# Designing an antibody Fv against a phage head-tail adapter protein

The target is a phage head-tail adapter protein from Lactobacillales: MARSIDTPLNDGLLEYGTIQTVRDEKTSKKTGEAFLKTGELFFNFASINVKFDTFQVSSLSTVDLKVKCYFVQGLQKSHKIKIVNELFEIESLDPTRDRRYIFLFLRKVGKWDDNNHFQAT

The starting Fv, with each chain numbered sequentially: VH: QVQLVQSGAELKKPGSSVKVSCKASGYTFTDHWINWVKQAPGQGLEWIGRIFPGEDETHYNQDFKDKATLTVDKSTNTAYMELSSLRSEDTAVYYCARQYNLLLADWGQGTLVTVSS VL: DIQMTQSPSTLSASVGDRVTITCKASENIFSFLSWYQQKPGKAPKLLIYGASSLHTGVPSRFSGSGSGTDFTLTISSLQPDDFATYYCGQNLKRATTFGQGTKVEVK

In silico complex, binder last:
Amino acid sequence: MARSIDTPLNDGLLEYGTIQTVRDEKTSKKTGEAFLKTGELFFNFASINVKFDTFQVSSLSTVDLKVKCYFVQGLQKSHKIKIVNELFEIESLDPTRDRRYIFLFLRKVGKWDDNNHFQAT
Amino acid sequence: QVQLVQSGAELKKPGSSVKVSCKASGYTFTDHWINWVKQAPGQGLEWIGRIFPGEDETHYNQDFKDKATLTVDKSTNTAYMELSSLRSEDTAVYYCARQYNLLLADWGQGTLVTVSS
Amino acid sequence: DIQMTQSPSTLSASVGDRVTITCKASENIFSFLSWYQQKPGKAPKLLIYGASSLHTGVPSRFSGSGSGTDFTLTISSLQPDDFATYYCGQNLKRATTFGQGTKVEVK
Repeated sequence: MARSIDTPLNDGLLEYGTIQTVRDEKTSKKTGEAFLKTGELFFNFASINVKFDTFQVSSLSTVDLKVKCYFVQGLQKSHKIKIVNELFEIESLDPTRDRRYIFLFLRKVGKWDDNNHFQAT
Repeated sequence: QVQLVQSGAELKKPGSSVKVSCKASGYTFTDHWINWVKQAPGQGLEWIGRIFPGEDETHYNQDFKDKATLTVDKSTNTAYMELSSLRSEDTAVYYCARQYNLLLADWGQGTLVTVSS
Repeated sequence: DIQMTQSPSTLSASVGDRVTITCKASENIFSFLSWYQQKPGKAPKLLIYGASSLHTGVPSRFSGSGSGTDFTLTISSLQPDDFATYYCGQNLKRATTFGQGTKVEVK
């Protein structure tokens, strides 16, 4: 059987960007954190494959979530990933050979609460 | 403003079929799943399936694979659910709901389908 | 599919009571859990998303907590408008599933 049709990426929408420490301009004291969005990507949830994925991360126990996205130039390991109110850091990026897709191996680092306060895990 | 407006109540005989519509407005119709949910009298919410209009992709609850058919008309921004071979246990209110990024935030008003002899 | 189990099925309470409803997922869903409120003859209404974030217009007496598999909806001081049926739900993994519902009734 030929694999002729890829499943479209439509499970959810993630944002990638950076975290900026917010400080009082006069006192330099930390007052919070802000997510600075660089872009958005549609994604599907992906299953962690123990055989293949051990080449992407040093330990699968640090990976909480794997997602499949369309490839985008400029997405880097230093970016953070926000899904709804959850924040993840990228443990590894694994683009497909044809560069149509990229897998992100994510570790949960926190979430925002009702008052838009970030709570680290 | 997102709105989902469903077609009116239906009274049907056993063995017939019914097609319920869900007209969407206030967002890009092709970019979001439309979910369908059954609620029989006095019962909870039961997911039927969903359709992604941009790709015409469907996912079905196994219990509804032979009962429900989900379609869309992109020219009118309308989703449809057809129920076939109606039986008395198909009597329920049927809802459509727009899925926004893991959330069912927008619901239609519901369509009562009554199947009686 | 991810199964959602709510408890209790029915809860009798008085105005002013603190009400707690629980929901358990059969596998890890992180915080991607929603709570819905439904009154008779009305469509369900999104109440809480992301386990703990209030949807727009929802009163602050509602709160949600939990992550992973165990989640809780709390009404800190029940009001007459809060007598309704509550559902948890999730939309991961290509299927939507709901809990069985919890009916909150006048005691």

All structures and outcomes here are computed predictions, not assay results.

## CDR-L1 and the heavy-chain loops

For heavy-chain Leu102→Arg/light-chain Ser31→Asp, predicted affinity is severely compromised. Leu102 originally rests against target Phe45 and Val84, while Ser31 hydrogen-bonds to target Glu86 through both backbone and side chain. The variant has no reliable pose, but a charge in a hydrophobic patch and an acid beside a glutamate are both plausible liabilities.

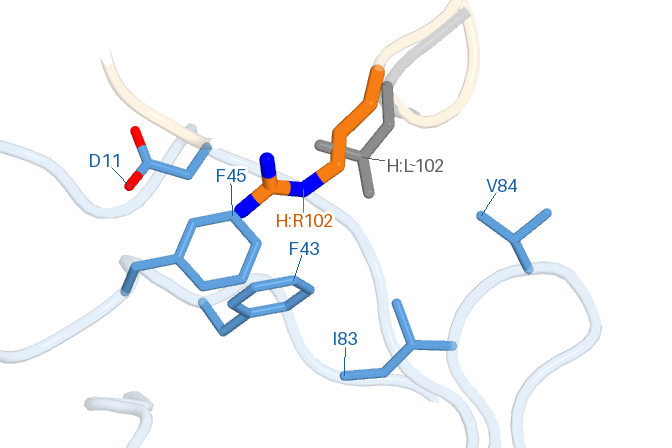
Heavy-chain Leu102→Arg is overlaid on the earlier pose near target Phe45 and Val84, with the old side chain gray, the new one orange and target residues blue. Only one of the repeated predictions is pictured each time, with dashes for its possible hydrogen bonds; the text counts only contacts that most of the models share.

Heavy-chain Glu57→Gln/light-chain Phe30→Leu is predicted to strengthen the interaction. Gln57 drops a charge while keeping the contact with target Pro8 and the hydrogen bond to target Asn10. Leu30 still touches target Leu65 but trades target Asp64 for Phe88, arguably a better hydrophobic match. Light-chain Ser31 also gains a hydrogen bond to target Lys111. Either mutation could be responsible, and both carry forward.

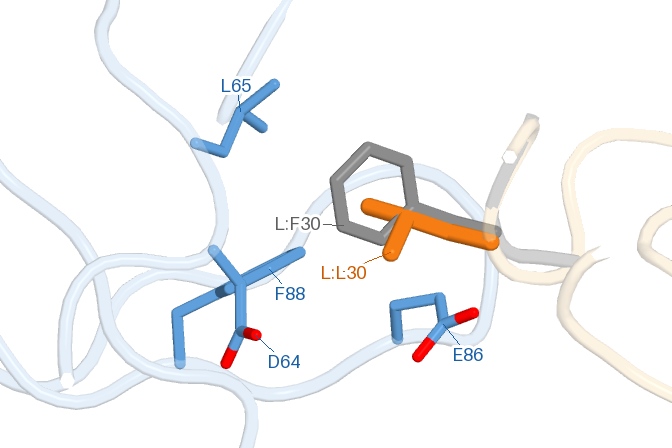
Light-chain Phe30→Leu is shown with target Asp64, Leu65 and Phe88.

Set heavy-chain Gln99→Phe/Asn101→Leu against the best design so far, and the variant loses heavily on modelled binding. Phe99 leans on target Asp11, which glutamine only grazed, and heavy-chain Arg50 gains a salt bridge to that aspartate. However, Leu101 cannot reproduce asparagine's hydrogen bond to the target Leu13 backbone, and it loses touch with target Gly12. Those losses may outweigh the gains.

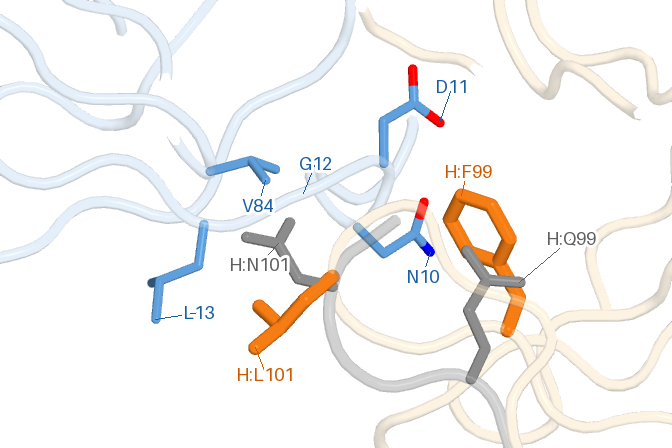
Heavy-chain Gln99→Phe/Asn101→Leu appears beside target Asp11, Gly12 and Leu13.

Light-chain Leu30→Phe/Gly50→Pro is expected to give a much worse binder. Phe30 returns to its starting contacts, giving up target Phe88. Proline, rigid and lacking an amide hydrogen, loses glycine's backbone hydrogen bond to target Asn85. The disturbance seems to spread: heavy-chain Leu102 leaves target Val84, and light-chain Ser31 loses its backbone bond and packing with target Glu86.

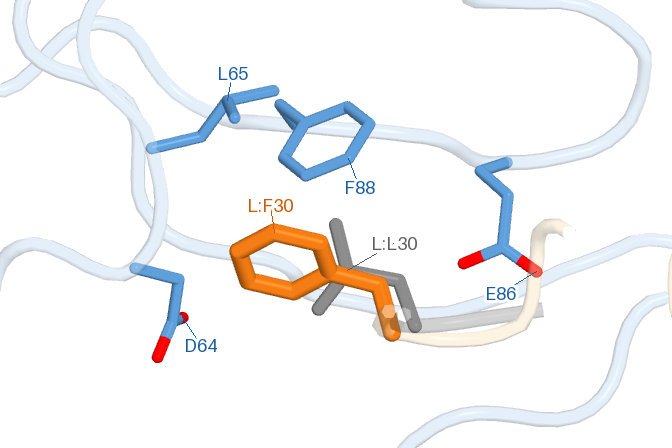
Light-chain Leu30→Phe is shown with target Asp64, Leu65 and Phe88.

## Around CDR-L2 and CDR-H2

Light-chain Phe32→Trp/Tyr49→Thr puts predicted binding on par with the best design so far. Trp32 adds target Phe45, Leu65 and a hydrogen bond to the target Ile83 backbone. Both mutated positions lose target Val84, though, and the hydrogen bonds from light-chain Ser31 and Ser53 to target Lys111 and Asn85 disappear. Gains and losses may cancel, and neither mutation is kept.

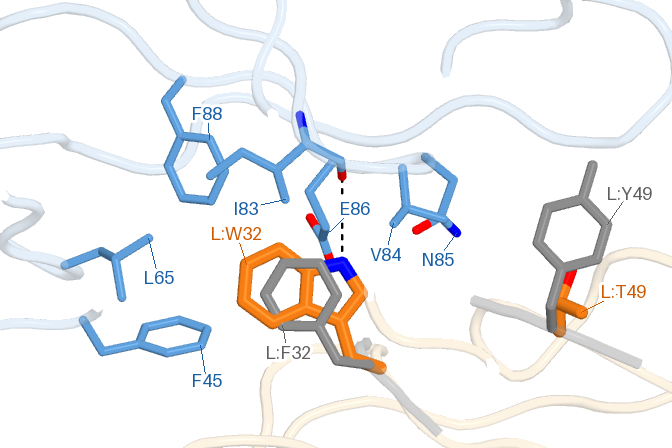
Light-chain Phe32→Trp/Tyr49→Thr appears with target Phe45, Leu65, Ile83 and Val84.

Modelling suggests that with light-chain Ser53→His/Leu54→Tyr, the binder loses affinity. His53 touches target Asn85, Asp113 and Asp114, hydrogen-bonding to Asp114 where serine bonded to Asn85. Tyr54 still contacts target Asp114 but loses its backbone bond there, and light-chain Ser31 loses target Lys111. Two bulky rings may fit poorly along this polar stretch.

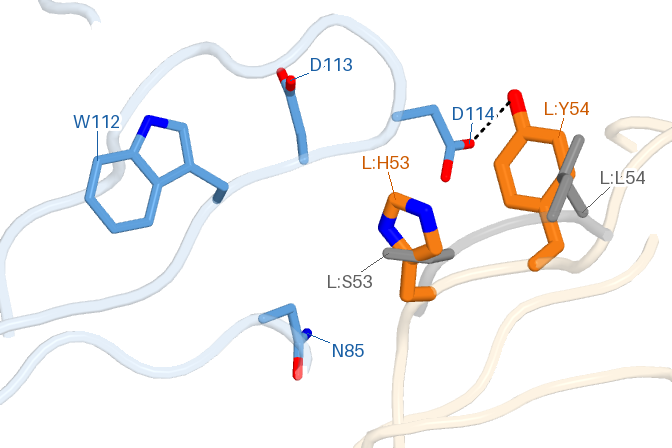
Light-chain Ser53→His/Leu54→Tyr is shown beside target Asn85, Asp113 and Asp114.

For heavy-chain Glu55→Trp/light-chain Tyr49→Thr, computed affinity is essentially unaltered. Trp55 rests on target Pro8 as glutamate did, and Thr49 again gives up target Val84. New contacts may compensate: heavy-chain Phe52 reaches target Pro8, and light-chain Ser52 hydrogen-bonds to target Asn85. The pair is not carried forward.

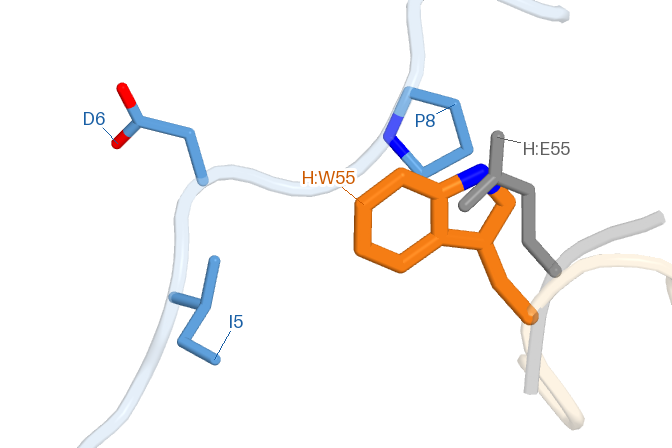
Heavy-chain Glu55→Trp appears near target Ile5, Asp6 and Pro8.

## The patch around target Phe45

Heavy-chain Leu102→Ile/light-chain Ser31→Val is predicted to weaken the interaction sharply. No trustworthy pose emerges, so the explanation rests on the old contacts. Valine lacks the hydroxyl that Ser31 offers target Glu86 and Lys111. Isoleucine stays hydrophobic, but it branches closer to the backbone and may sit badly against target Phe45 and Val84.

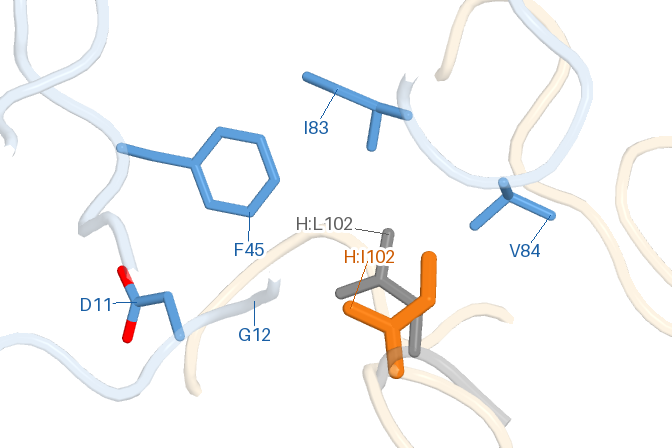
Heavy-chain Leu102→Ile is overlaid on the earlier pose near target Phe45, Ile83 and Val84.

Between light-chain Phe32→Tyr/Leu92→Phe and the best design so far, predicted binding strongly favors the latter. Phe32 nestles among target Ile83, Val84, Glu86 and Phe88, while Leu92 meets target Phe45. An extra hydroxyl and a larger side chain could crowd this mostly nonpolar patch, but the variant cannot be placed reliably enough to tell.

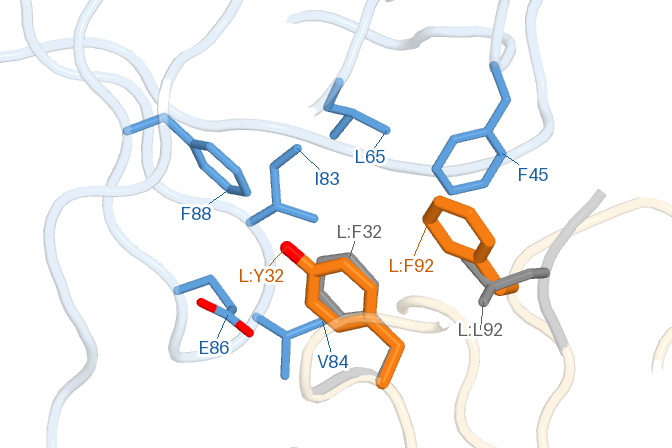
Light-chain Phe32→Tyr/Leu92→Phe is overlaid on the earlier pose beside target Phe45, Ile83 and Phe88.

## CDR-H3 and the light-chain loops

Heavy-chain Tyr100→Asp/light-chain Ser53→Val is expected to give a better binder. Val53 exchanges serine's hydrogen bond to target Asn85 for packing against target Asn85 and Asp113, so that bond appears dispensable. Neither Tyr100 nor Asp100 touches the target consistently, so contacts cannot explain any contribution from that position. Both mutations carry forward.

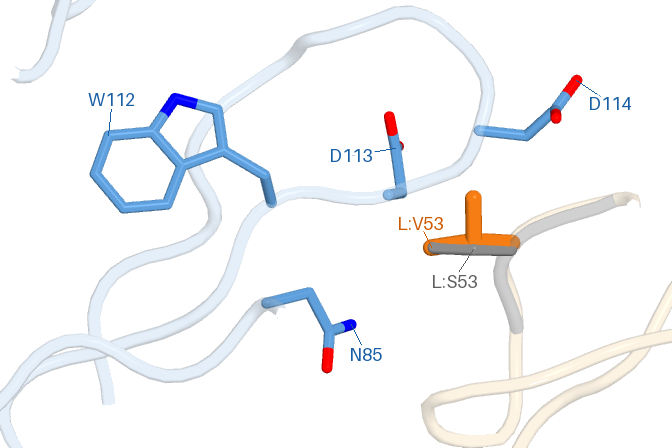
Light-chain Ser53→Val is shown with target Asn85, Asp113 and Asp114.

Light-chain Gly50→Phe/Leu92→Ile makes modelled binding far inferior to that of the best design so far. Gly50 brings its backbone close enough to hydrogen-bond with target Asn85, probably leaving little room for a ring. Ile92 could also disturb the fit against target Phe45. Without a dependable pose, both remain inferences.

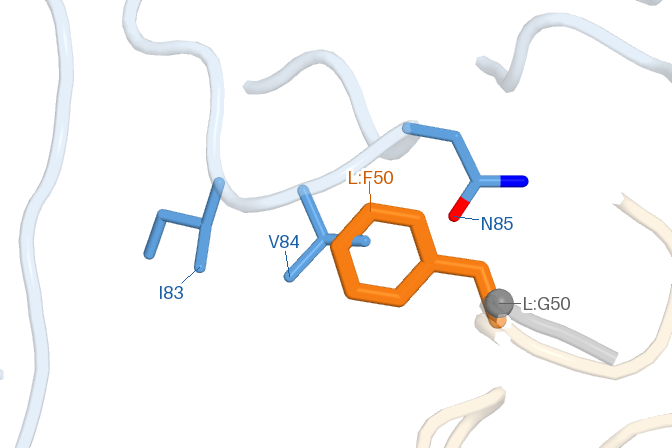
Light-chain Gly50→Phe is overlaid on the earlier pose near target Ile83, Val84 and Asn85.

Modelling suggests that with heavy-chain Asn101→His/light-chain Lys93→Gln, the binder loses a great deal of affinity. Like leucine earlier, His101 touches target Leu13 without hydrogen-bonding to its backbone. Gln93 gives up only a glancing contact with target Phe45. The missing bond is the likelier cause, although removing lysine's charge could matter too.

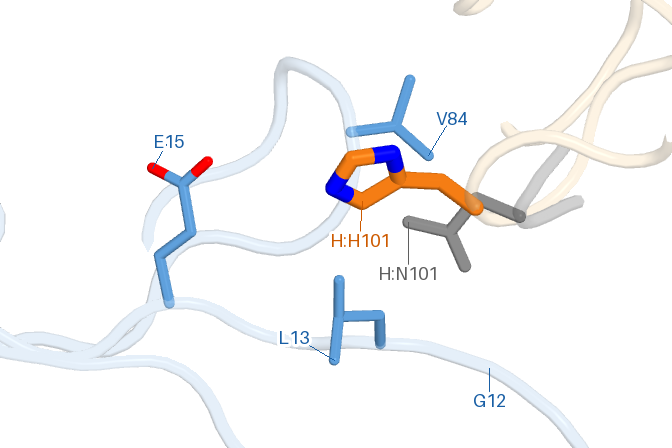
Heavy-chain Asn101→His appears with target Gly12, Leu13 and Glu15.

## Around target Pro8, Asp11 and Phe88

For heavy-chain Glu55→Asn/Gln57→Asp, predicted affinity is about unchanged. Both shorter side chains still reach target Pro8, though Asp57 loses the hydrogen bond to target Asn10. This part of the interface seems permissive, but neither mutation is kept.

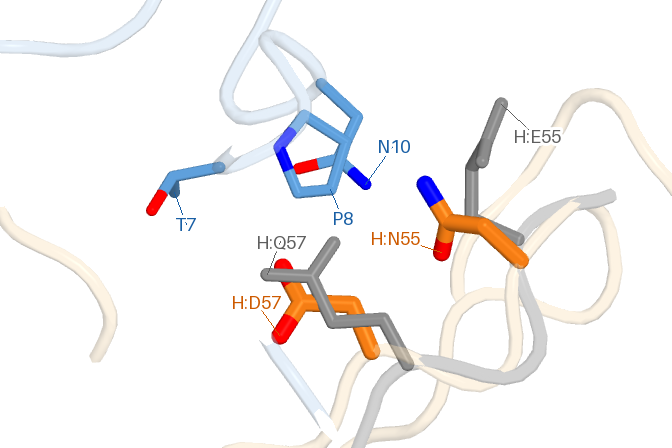
Heavy-chain Glu55→Asn/Gln57→Asp is shown beside target Thr7, Pro8 and Asn10.

Heavy-chain Gln99→Ser/light-chain Phe32→Trp is predicted to weaken the interaction greatly, and no credible pose results. Phe32 sits in the patch around target Ile83 and Phe88, where tryptophan was tolerated in a different background. Suspicion therefore falls on Ser99 or the combination. Gln99's faint contact with target Asp11 does not explain the loss, though it might help shape the loop.

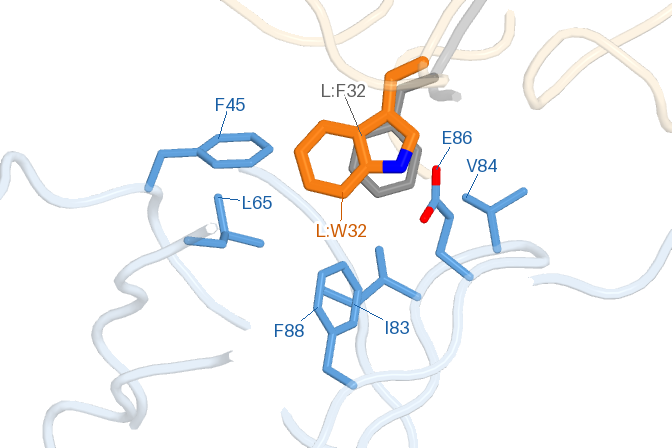
Light-chain Phe32→Trp is overlaid on the earlier pose near target Ile83, Val84, Glu86 and Phe88.

## The whole interface

The best design overall carries heavy-chain Glu57→Gln/Tyr100→Asp and light-chain Phe30→Leu/Ser53→Val. It is predicted to bind far better than the start, with moderate confidence in the modelled interface.

Its sequence: VH: QVQLVQSGAELKKPGSSVKVSCKASGYTFTDHWINWVKQAPGQGLEWIGRIFPGEDQTHYNQDFKDKATLTVDKSTNTAYMELSSLRSEDTAVYYCARQDNLLLADWGQGTLVTVSS VL: DIQMTQSPSTLSASVGDRVTITCKASENILSFLSWYQQKPGKAPKLLIYGASVLHTGVPSRFSGSGSGTDFTLTISSLQPDDFATYYCGQNLKRATTFGQGTKVEVK

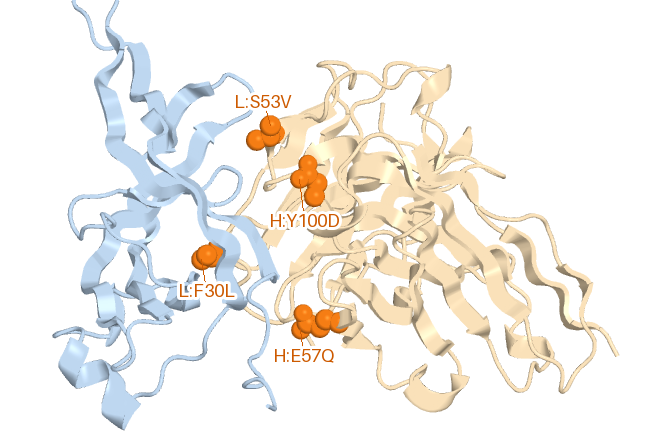
The final complex shows the target in pale blue and the binder in pale orange, with side chains that differ from the start as orange spheres.

The predictions favor closely fitted hydrophobic side chains over target Phe45, Ile83, Val84 and Phe88: heavy-chain Leu102 and light-chain Leu30, Phe32 and Leu92. Around these, they favor small hydrogen-bonding residues: heavy-chain Asn101 for the target Leu13 backbone, light-chain Ser31 for target Glu86 and Lys111, and light-chain Gly50 for target Asn85. Compact valine appears to suit light-chain position 53.

In the final model, heavy-chain Trp33 also hydrogen-bonds to the target Asn10 backbone, and heavy-chain Arg50 and light-chain Arg94 form salt bridges with target Asp11, though none of the three was varied. Heavy-chain positions 55 and 57 and light-chain position 49 look forgiving.

The predictions argue against bulk or proline at light-chain position 50, removing the side-chain hydrogen bonds of light-chain Ser31 or heavy-chain Asn101, and replacing heavy-chain Gln99 or Leu102. Because the mutations all come in pairs, each of these single-position preferences is an inference.